Target, a Pseudomonas RelE/ParE family toxin of a type II toxin-antitoxin system: MRQVLFSALARDDLLQVARFIALDNPERARTFVGELRMQCARLIEQPNLGVSRDDCAKGLRMLPHGRYLIFYCLADDEIKVERVLHSARDIGRLFEKNSIDH

Starting nanobody (VHH): EVQLLESGGGEVQPGGSLRLSCAASGFAVSSDPMSWYRQAPGKQREWVSTINIKGHTYYAESVKGRFTISRDNAKNTLYLQMSSLRAEDTAVYYCAKHEVTFNERTDQEKARLYWGQGTLVTVKP

The two are predicted to dock like this:
Amino acid sequence: MRQVLFSALARDDLLQVARFIALDNPERARTFVGELRMQCARLIEQPNLGVSRDDCAKGLRMLPHGRYLIFYCLADDEIKVERVLHSARDIGRLFEKNSIDH
Amino acid sequence: EVQLLESGGGEVQPGGSLRLSCAASGFAVSSDPMSWYRQAPGKQREWVSTINIKGHTYYAESVKGRFTISRDNAKNTLYLQMSSLRAEDTAVYYCAKHEVTFNERTDQEKARLYWGQGTLVTVKP
């Protein structure tokens, strides 16, 4: 049975989204992170729901929700959520191999 | 043992209404997010609606305004009230329980769905 795996970075990303939104709206922070998790659960049955982002990293796919982008890949019949990032961020730099070594 | 049993499917005319039920056992319907999915012949199973543990509800765009998810904690039952039904709503409808597990060693989280057997909804052309 296919599963969704949230990486440690993706879990950290979700925490930061909640903290950011909670500065203005604590209840919305909780509901919005729940929405993001629910969108990820859809990928179990619809793994190609996101669009290809091979331009950022080979095999990467992206599913938008609100102003946030869910980045995931398919590996060994498992869906790995790699990052959940605000759409205004420089996504290309975050997935460059050299940016990981800082 | 987690068990989900859907009922309430049947034939209905366009514009009609049906209410689907999902009787749960082995867990409380209020303790985990619960969803409805559907699968038309030859298509992937697609998400329809979710209710989270706090009672917030979410809907696929194709059903928004026509379908309502709810639960009755005393009866341990999830519902989907369907109205303004269309031919494209014809599908087997599945109740799903969300399961989330967390690995403290890796800070990784896994999510999967447990399914009922489904109930058929047919909207006549």

Residues are numbered sequentially along each chain, not by an antibody scheme. The site combines the target's N-terminal strand, Val4 to Phe6, with helical surface around Arg11 and from Glu27 to Glu45. The binder's CDR3 pairs with the strand through backbone hydrogen bonds, its CDR2 lies over target Thr31, Glu35 and Met38, and its framework meets target Met38, Arg42 and Glu45. All structures and binding effects here are predicted, not measured.

Each mutant is built on, and compared with, the best design so far, called the incumbent.

## Mutant 1: K110I

Binder Lys110, in CDR3, rests against target Leu5. If K110I is introduced, the predicted verdict for binding is a large improvement, and the mutant becomes the incumbent.

The isoleucine covers target Gln3 as well as Leu5, and binder Arg45 gains a salt bridge to target Glu45. An uncharged, hydrophobic side chain probably suits this face of the strand better than a flexible, charged lysine.

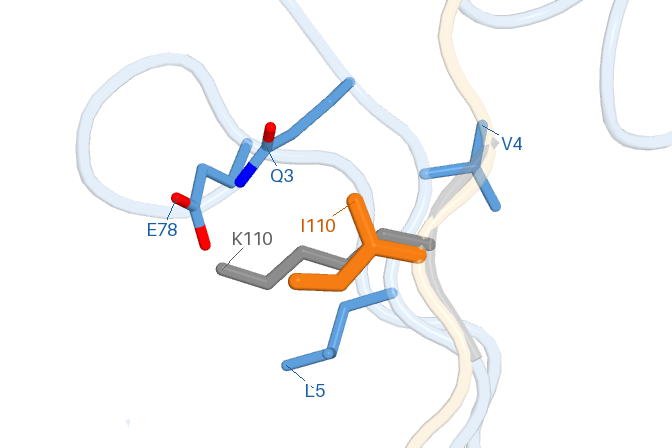
K110I with target Gln3, Val4 and Leu5, showing the old side chain in gray, the new one in orange and target residues in blue. In every panel, a dashed line is a polar contact in that particular model; the text goes by what most predictions agree on, which may be fewer bonds.

## Mutant 2: L113Y

Binder Leu113, late in CDR3, contacts target Ile44. In the prediction, L113Y seems to diminish affinity sharply, so leucine stays.

The mutant cannot be placed reliably on the target, leaving its contacts unknown. One plausible reading is that the space beside target Ile44 cannot take a larger ring with a polar tip.

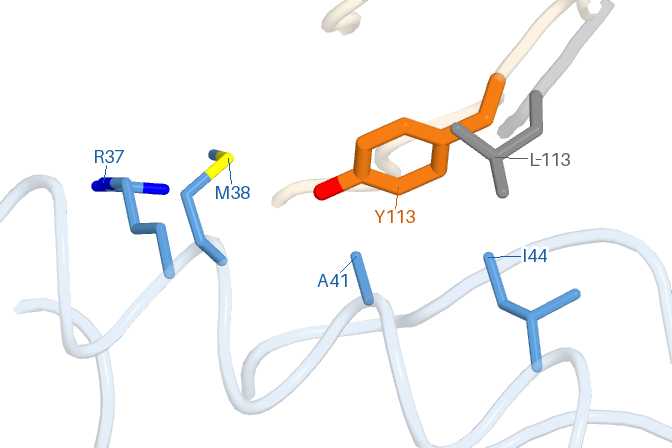
L113Y with target Arg37, Met38, Ala41 and Ile44.

## Mutant 3: A111I

Binder Ala111, in CDR3, makes a backbone hydrogen bond with target Val4. Once A111I is made, the binder is expected to grip the target more tightly than the incumbent does, and the substitution is kept.

The backbone bond survives, and the larger side chain reaches target Phe6. Binder Trp47, Tyr58 and Asp107 also pick up contacts. Isoleucine likely fills space that alanine leaves empty, while its beta-branched shape favors the extended backbone needed for strand pairing.

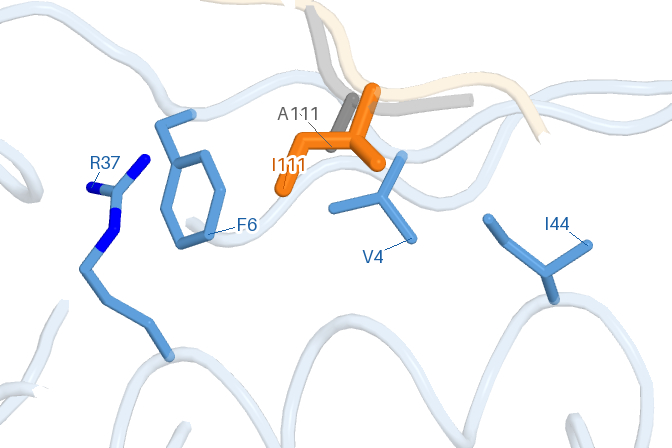
A111I among target Val4, Phe6, Arg37 and Ile44.

## Mutant 4: D107N

In the incumbent, CDR3 residue Asp107 touches target Ala8 and forms a salt bridge with target Arg11. With D107N, the computed verdict is essentially no change in binding, and the substitution is not adopted.

Asparagine still meets Ala8 and now hydrogen-bonds to Arg11. The neutral bond appears to be an adequate replacement, suggesting that negative charge here adds little.

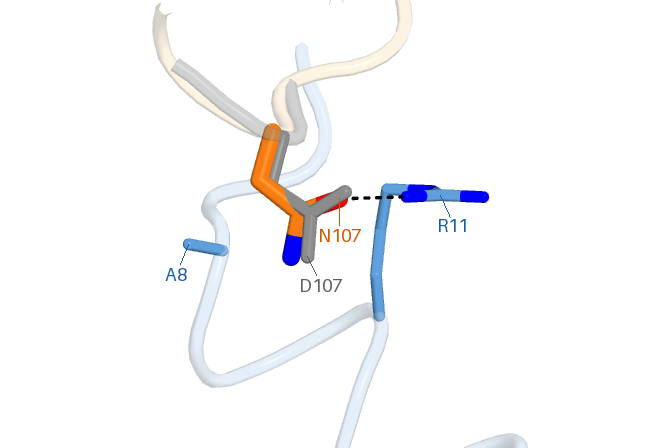
D107N beside target Ala8 and Arg11.

## Mutant 5: H98Q

Binder His98, at the base of CDR3, only grazes target Met38 and Ala41. H98Q seems to enhance predicted affinity and is carried forward.

Glutamine also makes only faint contact, with target Arg37, Met38 and Ala41, so its own contacts do not explain the gain. The effect may be indirect: binder Lys54 gains a salt bridge to target Glu27 and binder Tyr58 a hydrogen bond to target Glu35, although binder Glu109 loses its bridge to target Arg11.

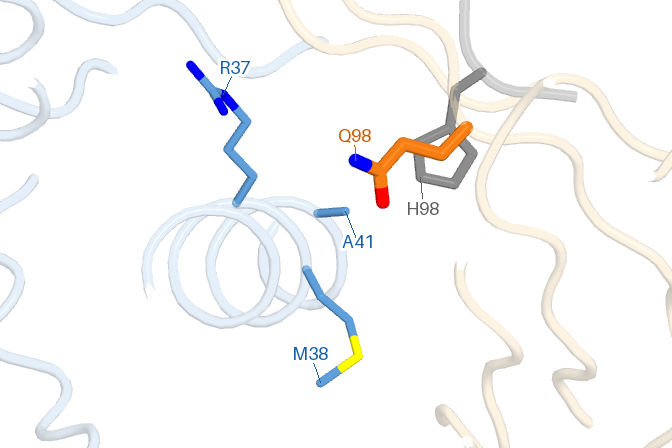
H98Q near target Arg37, Met38 and Ala41.

## Mutant 6: Y58R and V100F

Binder Tyr58, in CDR2, hydrogen-bonds to target Glu35 and lies against it and Met38, while CDR3 residue Val100 contacts target Arg37. Once Y58R and V100F are made, the modelled grip is looser than the incumbent's, and neither is kept.

Arg58 gives up the tyrosine's contacts and merely brushes target His65, whereas Phe100 still meets Arg37. Binder Gln108 also leaves target Leu5 and Ser7. Losing the ring over the helix is a likely cost, but the two substitutions are not separated.

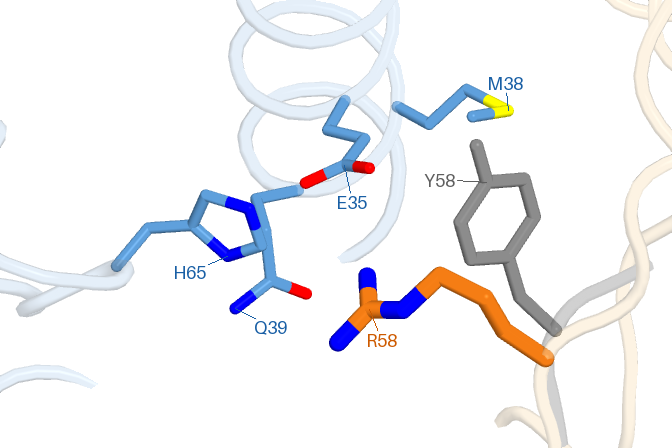
Y58R with target Glu35, Met38 and His65.

## Mutant 7: R112N

Binder Arg112, in CDR3, hydrogen-bonds to target Gln3. If R112N is introduced, binding is predicted to stay about the same, and the incumbent stands.

Asparagine keeps that bond and also nestles against Gln3. Elsewhere, binder Arg45 loses its salt bridge and binder Gln108 its packing. A short, neutral polar group apparently serves about as well as arginine here.

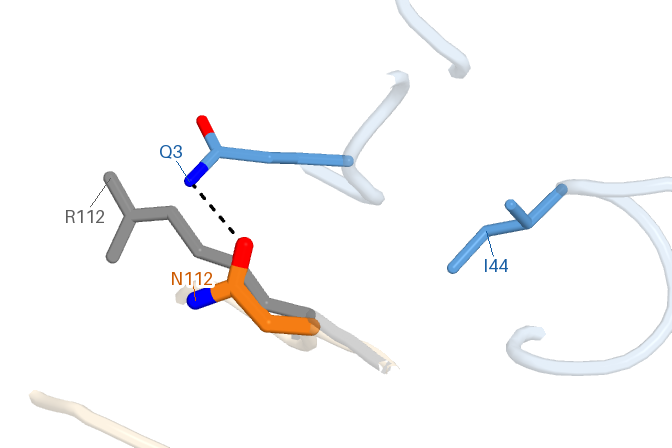
R112N with target Gln3 and Ile44.

## Mutant 8: Q98E and Q108E

In CDR3, Gln98 skims target Arg37, Met38 and Ala41, and Gln108 lies on target Leu5 and Ser7. Together, Q98E and Q108E seem to diminish computed affinity, so both glutamines remain.

Glu108 holds the same contacts, while Glu98 retains only a light touch on Ala41. Binder Lys54 and Tyr58 lose the polar links that arrived with H98Q. That reversal points toward position 98, though either new charge could contribute.

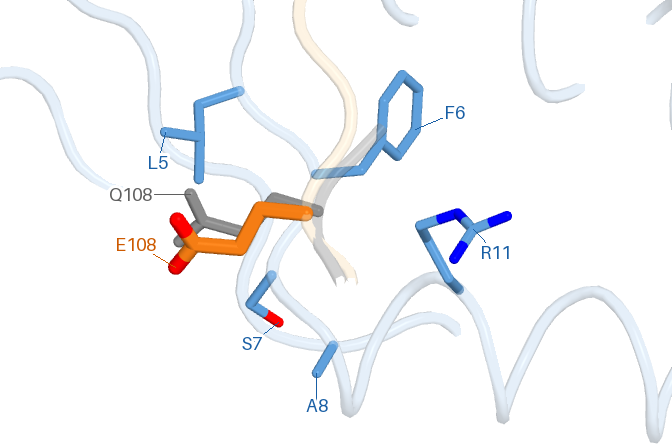
Q108E beside target Leu5, Phe6 and Ser7.

## Mutant 9: K54Y and D107R

CDR2 residue Lys54 forms a salt bridge with target Glu27, and binder Asp107 by now has only glancing contact with target Phe6, Ser7, Ala8 and Arg11. Once K54Y and D107R are made, the binder is predicted to hold the target more tightly, and this mutant becomes the incumbent.

Tyr54 trades the salt bridge for packing against target Thr31. Arg107 sits near target Arg11, a pairing of like charges that would normally be unfavorable. The new aromatic contact may outweigh that repulsion, but neither substitution is tested alone.

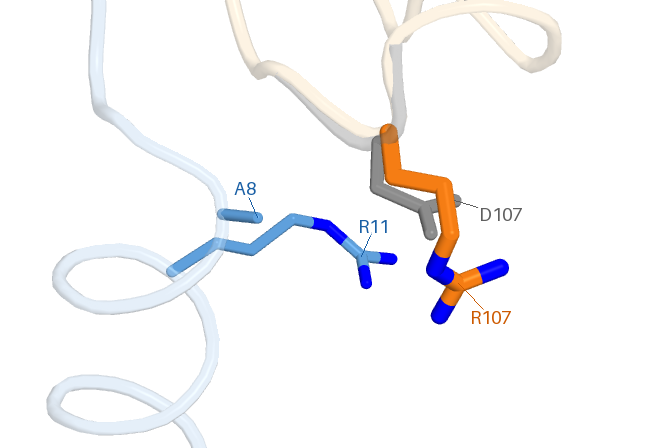
D107R beside target Ala8 and Arg11.

## Mutant 10: I111V

Binder Ile111 bonds to the backbone of target Val4 and now contacts Val4, Phe6 and Arg37. If I111V is introduced, the predicted verdict is no real change in binding, and isoleucine is retained.

Valine preserves the backbone bond and the Phe6 contact but drops the other packing. A beta-branched residue that reaches Phe6 may be all this position needs.

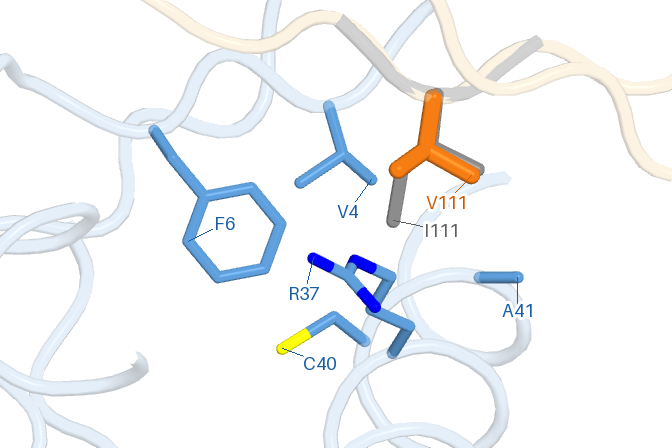
I111V among target Val4, Phe6 and Arg37.

## Mutant 11: Y54F and R107W

Binder Tyr54 rests on target Thr31, and binder Arg107 lies near target Arg11. Y54F with R107W seems to diminish predicted affinity greatly, and both are discarded.

No trustworthy bound arrangement emerges, so contacts cannot explain the loss. The bulky tryptophan might crowd the target around Ala8, or the tyrosine hydroxyl might matter.

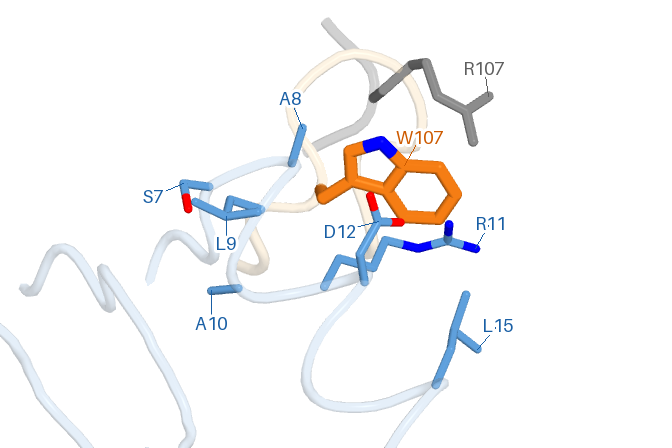
R107W, laid onto the incumbent's pose, with target Ser7, Ala8, Arg11 and Asp12.

## Mutant 12: Y58F and F102P

Binder Tyr58 covers target Glu35 and Met38 and hydrogen-bonds to the former, while CDR3 residue Phe102 leans on target Arg11. Once Y58F and F102P are made, the expected grip is about as tight as the incumbent's, and neither is adopted.

Phe58 keeps the packing without the hydrogen bond, and Pro102 hardly reaches Arg11. The ring at 58 may matter more than its hydroxyl, although new contacts from binder Pro33, Tyr37 and Arg45 could be masking losses.

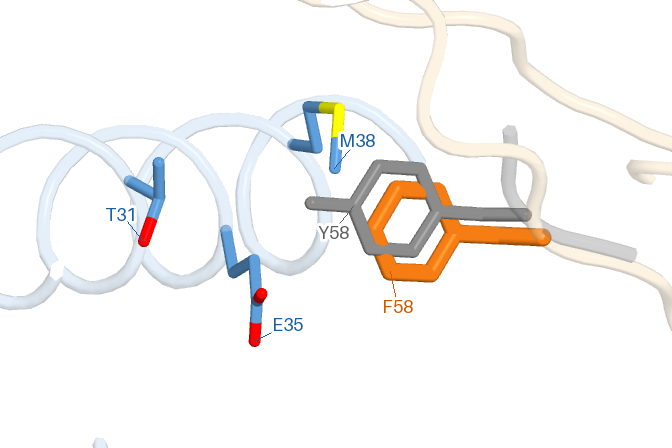
Y58F over target Thr31, Glu35 and Met38.

## Mutant 13: I110Y

Binder Ile110 spans target Gln3 and Leu5. With I110Y, the computed verdict is no appreciable change in binding, so the incumbent stays.

Tyrosine contacts the same two residues. This side of the strand seems open enough to accept a ring, without rewarding the extra size.

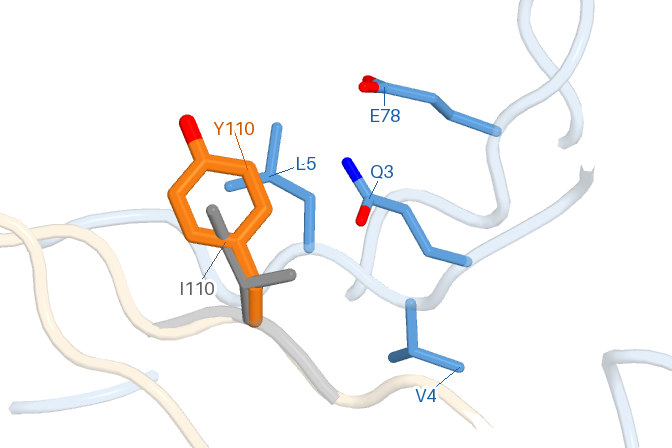
I110Y alongside target Gln3, Val4 and Leu5.

## Mutant 14: E109V and L113H

CDR3 residue Glu109 lies against target Phe6, bonds to its backbone and forms a salt bridge with target Arg37. Binder Leu113 contacts target Ile44. E109V with L113H seems to cut modelled affinity severely, and the pair is dropped.

The binder shifts on the target. Val109 keeps the Phe6 interactions and touches target Arg11 but cannot form the salt bridge, while His113 meets target Ala41 instead of Ile44. Either loss could be responsible, though L113Y also suggests that position 113 tolerates polar rings poorly.

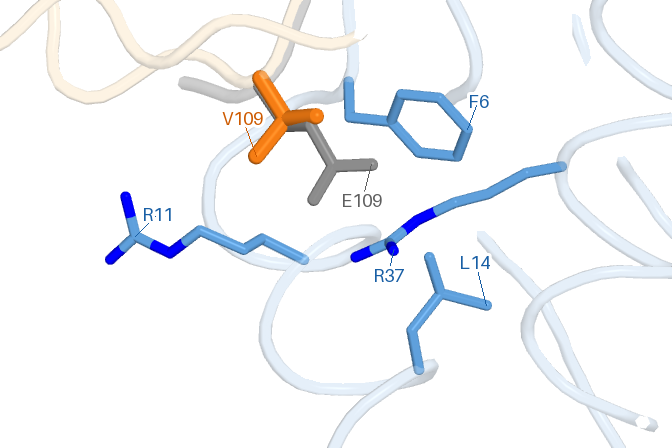
E109V among target Phe6, Arg11, Leu14 and Arg37.

## Mutant 15: V100T

Binder Val100 sits against target Arg37. Once V100T is made, the binder is predicted to grip about as tightly as the incumbent does, and valine stays.

Threonine, similar in shape but more polar, makes only slight contact with Arg37. Binder Gln98 settles onto target Met38 and Ala41, which may compensate.

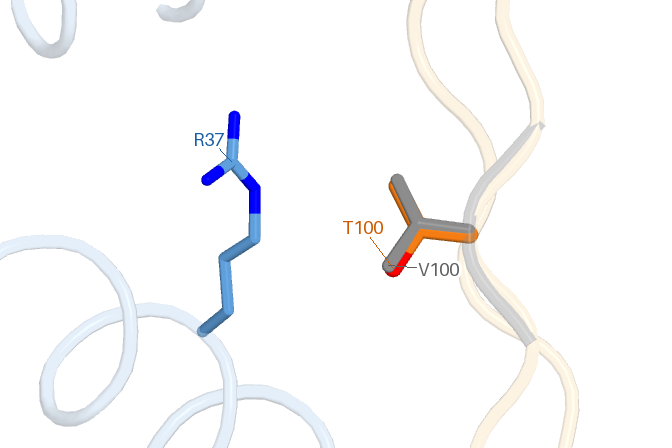
V100T next to target Arg37.

## Mutant 16: I110L

The incumbent's Ile110 contacts target Gln3 and Leu5. If I110L is introduced, predicted binding is essentially unchanged, and the substitution is not kept.

Leucine covers the same pair. With isoleucine, tyrosine and leucine all comparable, hydrophobic coverage probably counts for more here than exact shape.

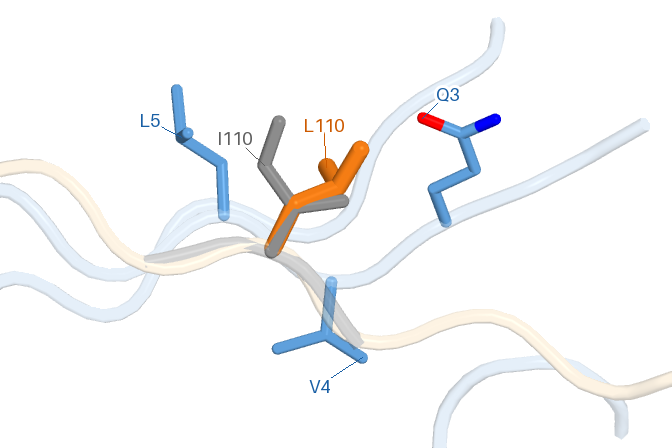
I110L alongside target Gln3, Val4 and Leu5.

## Mutant 17: Q108Y

Binder Gln108 lies across target Leu5 and Ser7. Q108Y seems to leave computed affinity intact, and the incumbent is unchanged.

Tyrosine meets the same residues, and binder Tyr37 regains contact with target Glu45. The ring finds no additional partner, which may be why it brings no advantage.

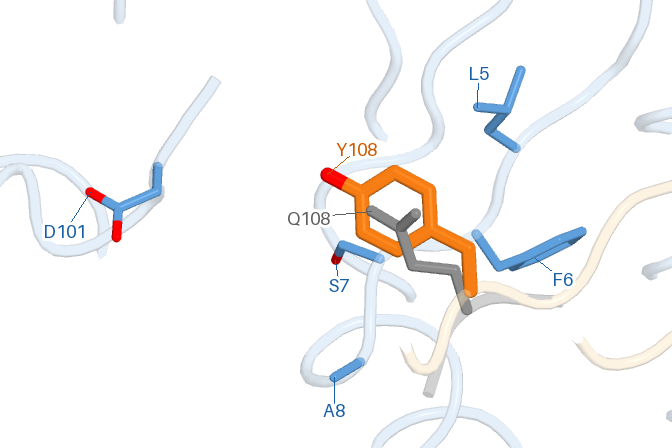
Q108Y beside target Leu5, Phe6, Ser7 and Ala8.

## Mutant 18: I111M

Binder Ile111 pairs with the backbone of target Val4 and fits against Val4, Phe6 and Arg37. Once I111M is made, the binder is expected to grip more loosely than the incumbent does, so isoleucine stays.

Methionine keeps the backbone bond and the Phe6 and Arg37 contacts, but exchanges packing on Val4 for target Ala41. Binder Gln108 loses target Ser7, and binder Ile110 loses target Leu5. Since valine is tolerated, the likely cause is that a long, unbranched side chain supports the paired strand less well.

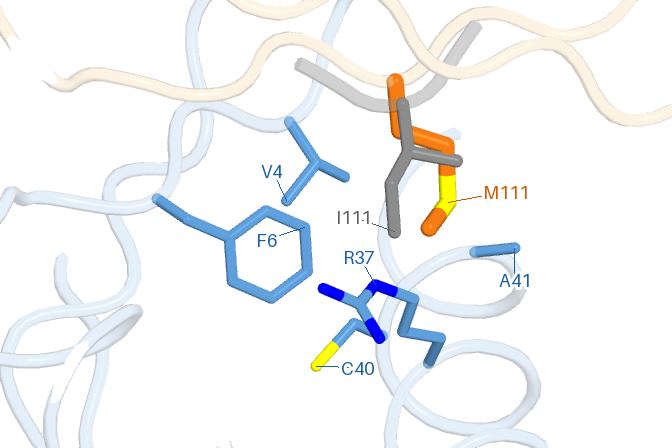
I111M among target Val4, Phe6, Arg37 and Ala41.

## The resulting design and the target's preferences

The best design overall is mutant 9, which carries K54Y, H98Q, D107R, K110I and A111I and is predicted to bind far better than the start.

Its sequence: EVQLLESGGGEVQPGGSLRLSCAASGFAVSSDPMSWYRQAPGKQREWVSTINIYGHTYYAESVKGRFTISRDNAKNTLYLQMSSLRAEDTAVYYCAKQEVTFNERTRQEIIRLYWGQGTLVTVKP

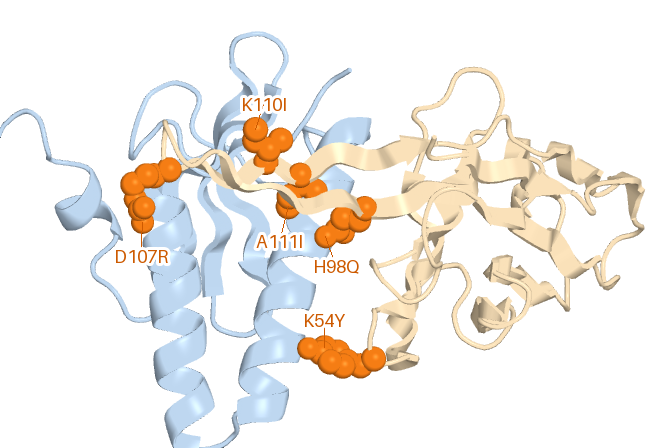
The whole final complex, with the target pale blue, the binder pale orange and side chains that differ from the start as orange spheres.

The predictions favor a CDR3 that pairs with the target's N-terminal strand, through backbone bonds from binder positions 109 and 111 to target Phe6 and Val4. Along that stretch they prefer a sizeable hydrophobic or aromatic residue at 110 and isoleucine or valine at 111. The best design also keeps binder Glu109 paired with target Arg37 and binder Leu113 against target Ile44.

Over the helix, the predictions favor glutamine at binder position 98 and probably an aromatic ring at 58, facing target Glu35 and Met38. Binder Tyr54 and Arg107 are supported only as a pair. There is latitude for threonine at 100, tyrosine at 108 and asparagine at 112.

The binder residues to avoid are lysine at 110, alanine or methionine at 111, histidine at 98 and tyrosine at 113. The predictions also disfavor Y58R with V100F, Q98E with Q108E, and especially Y54F with R107W and E109V with L113H, without showing which member of each pair carries the cost.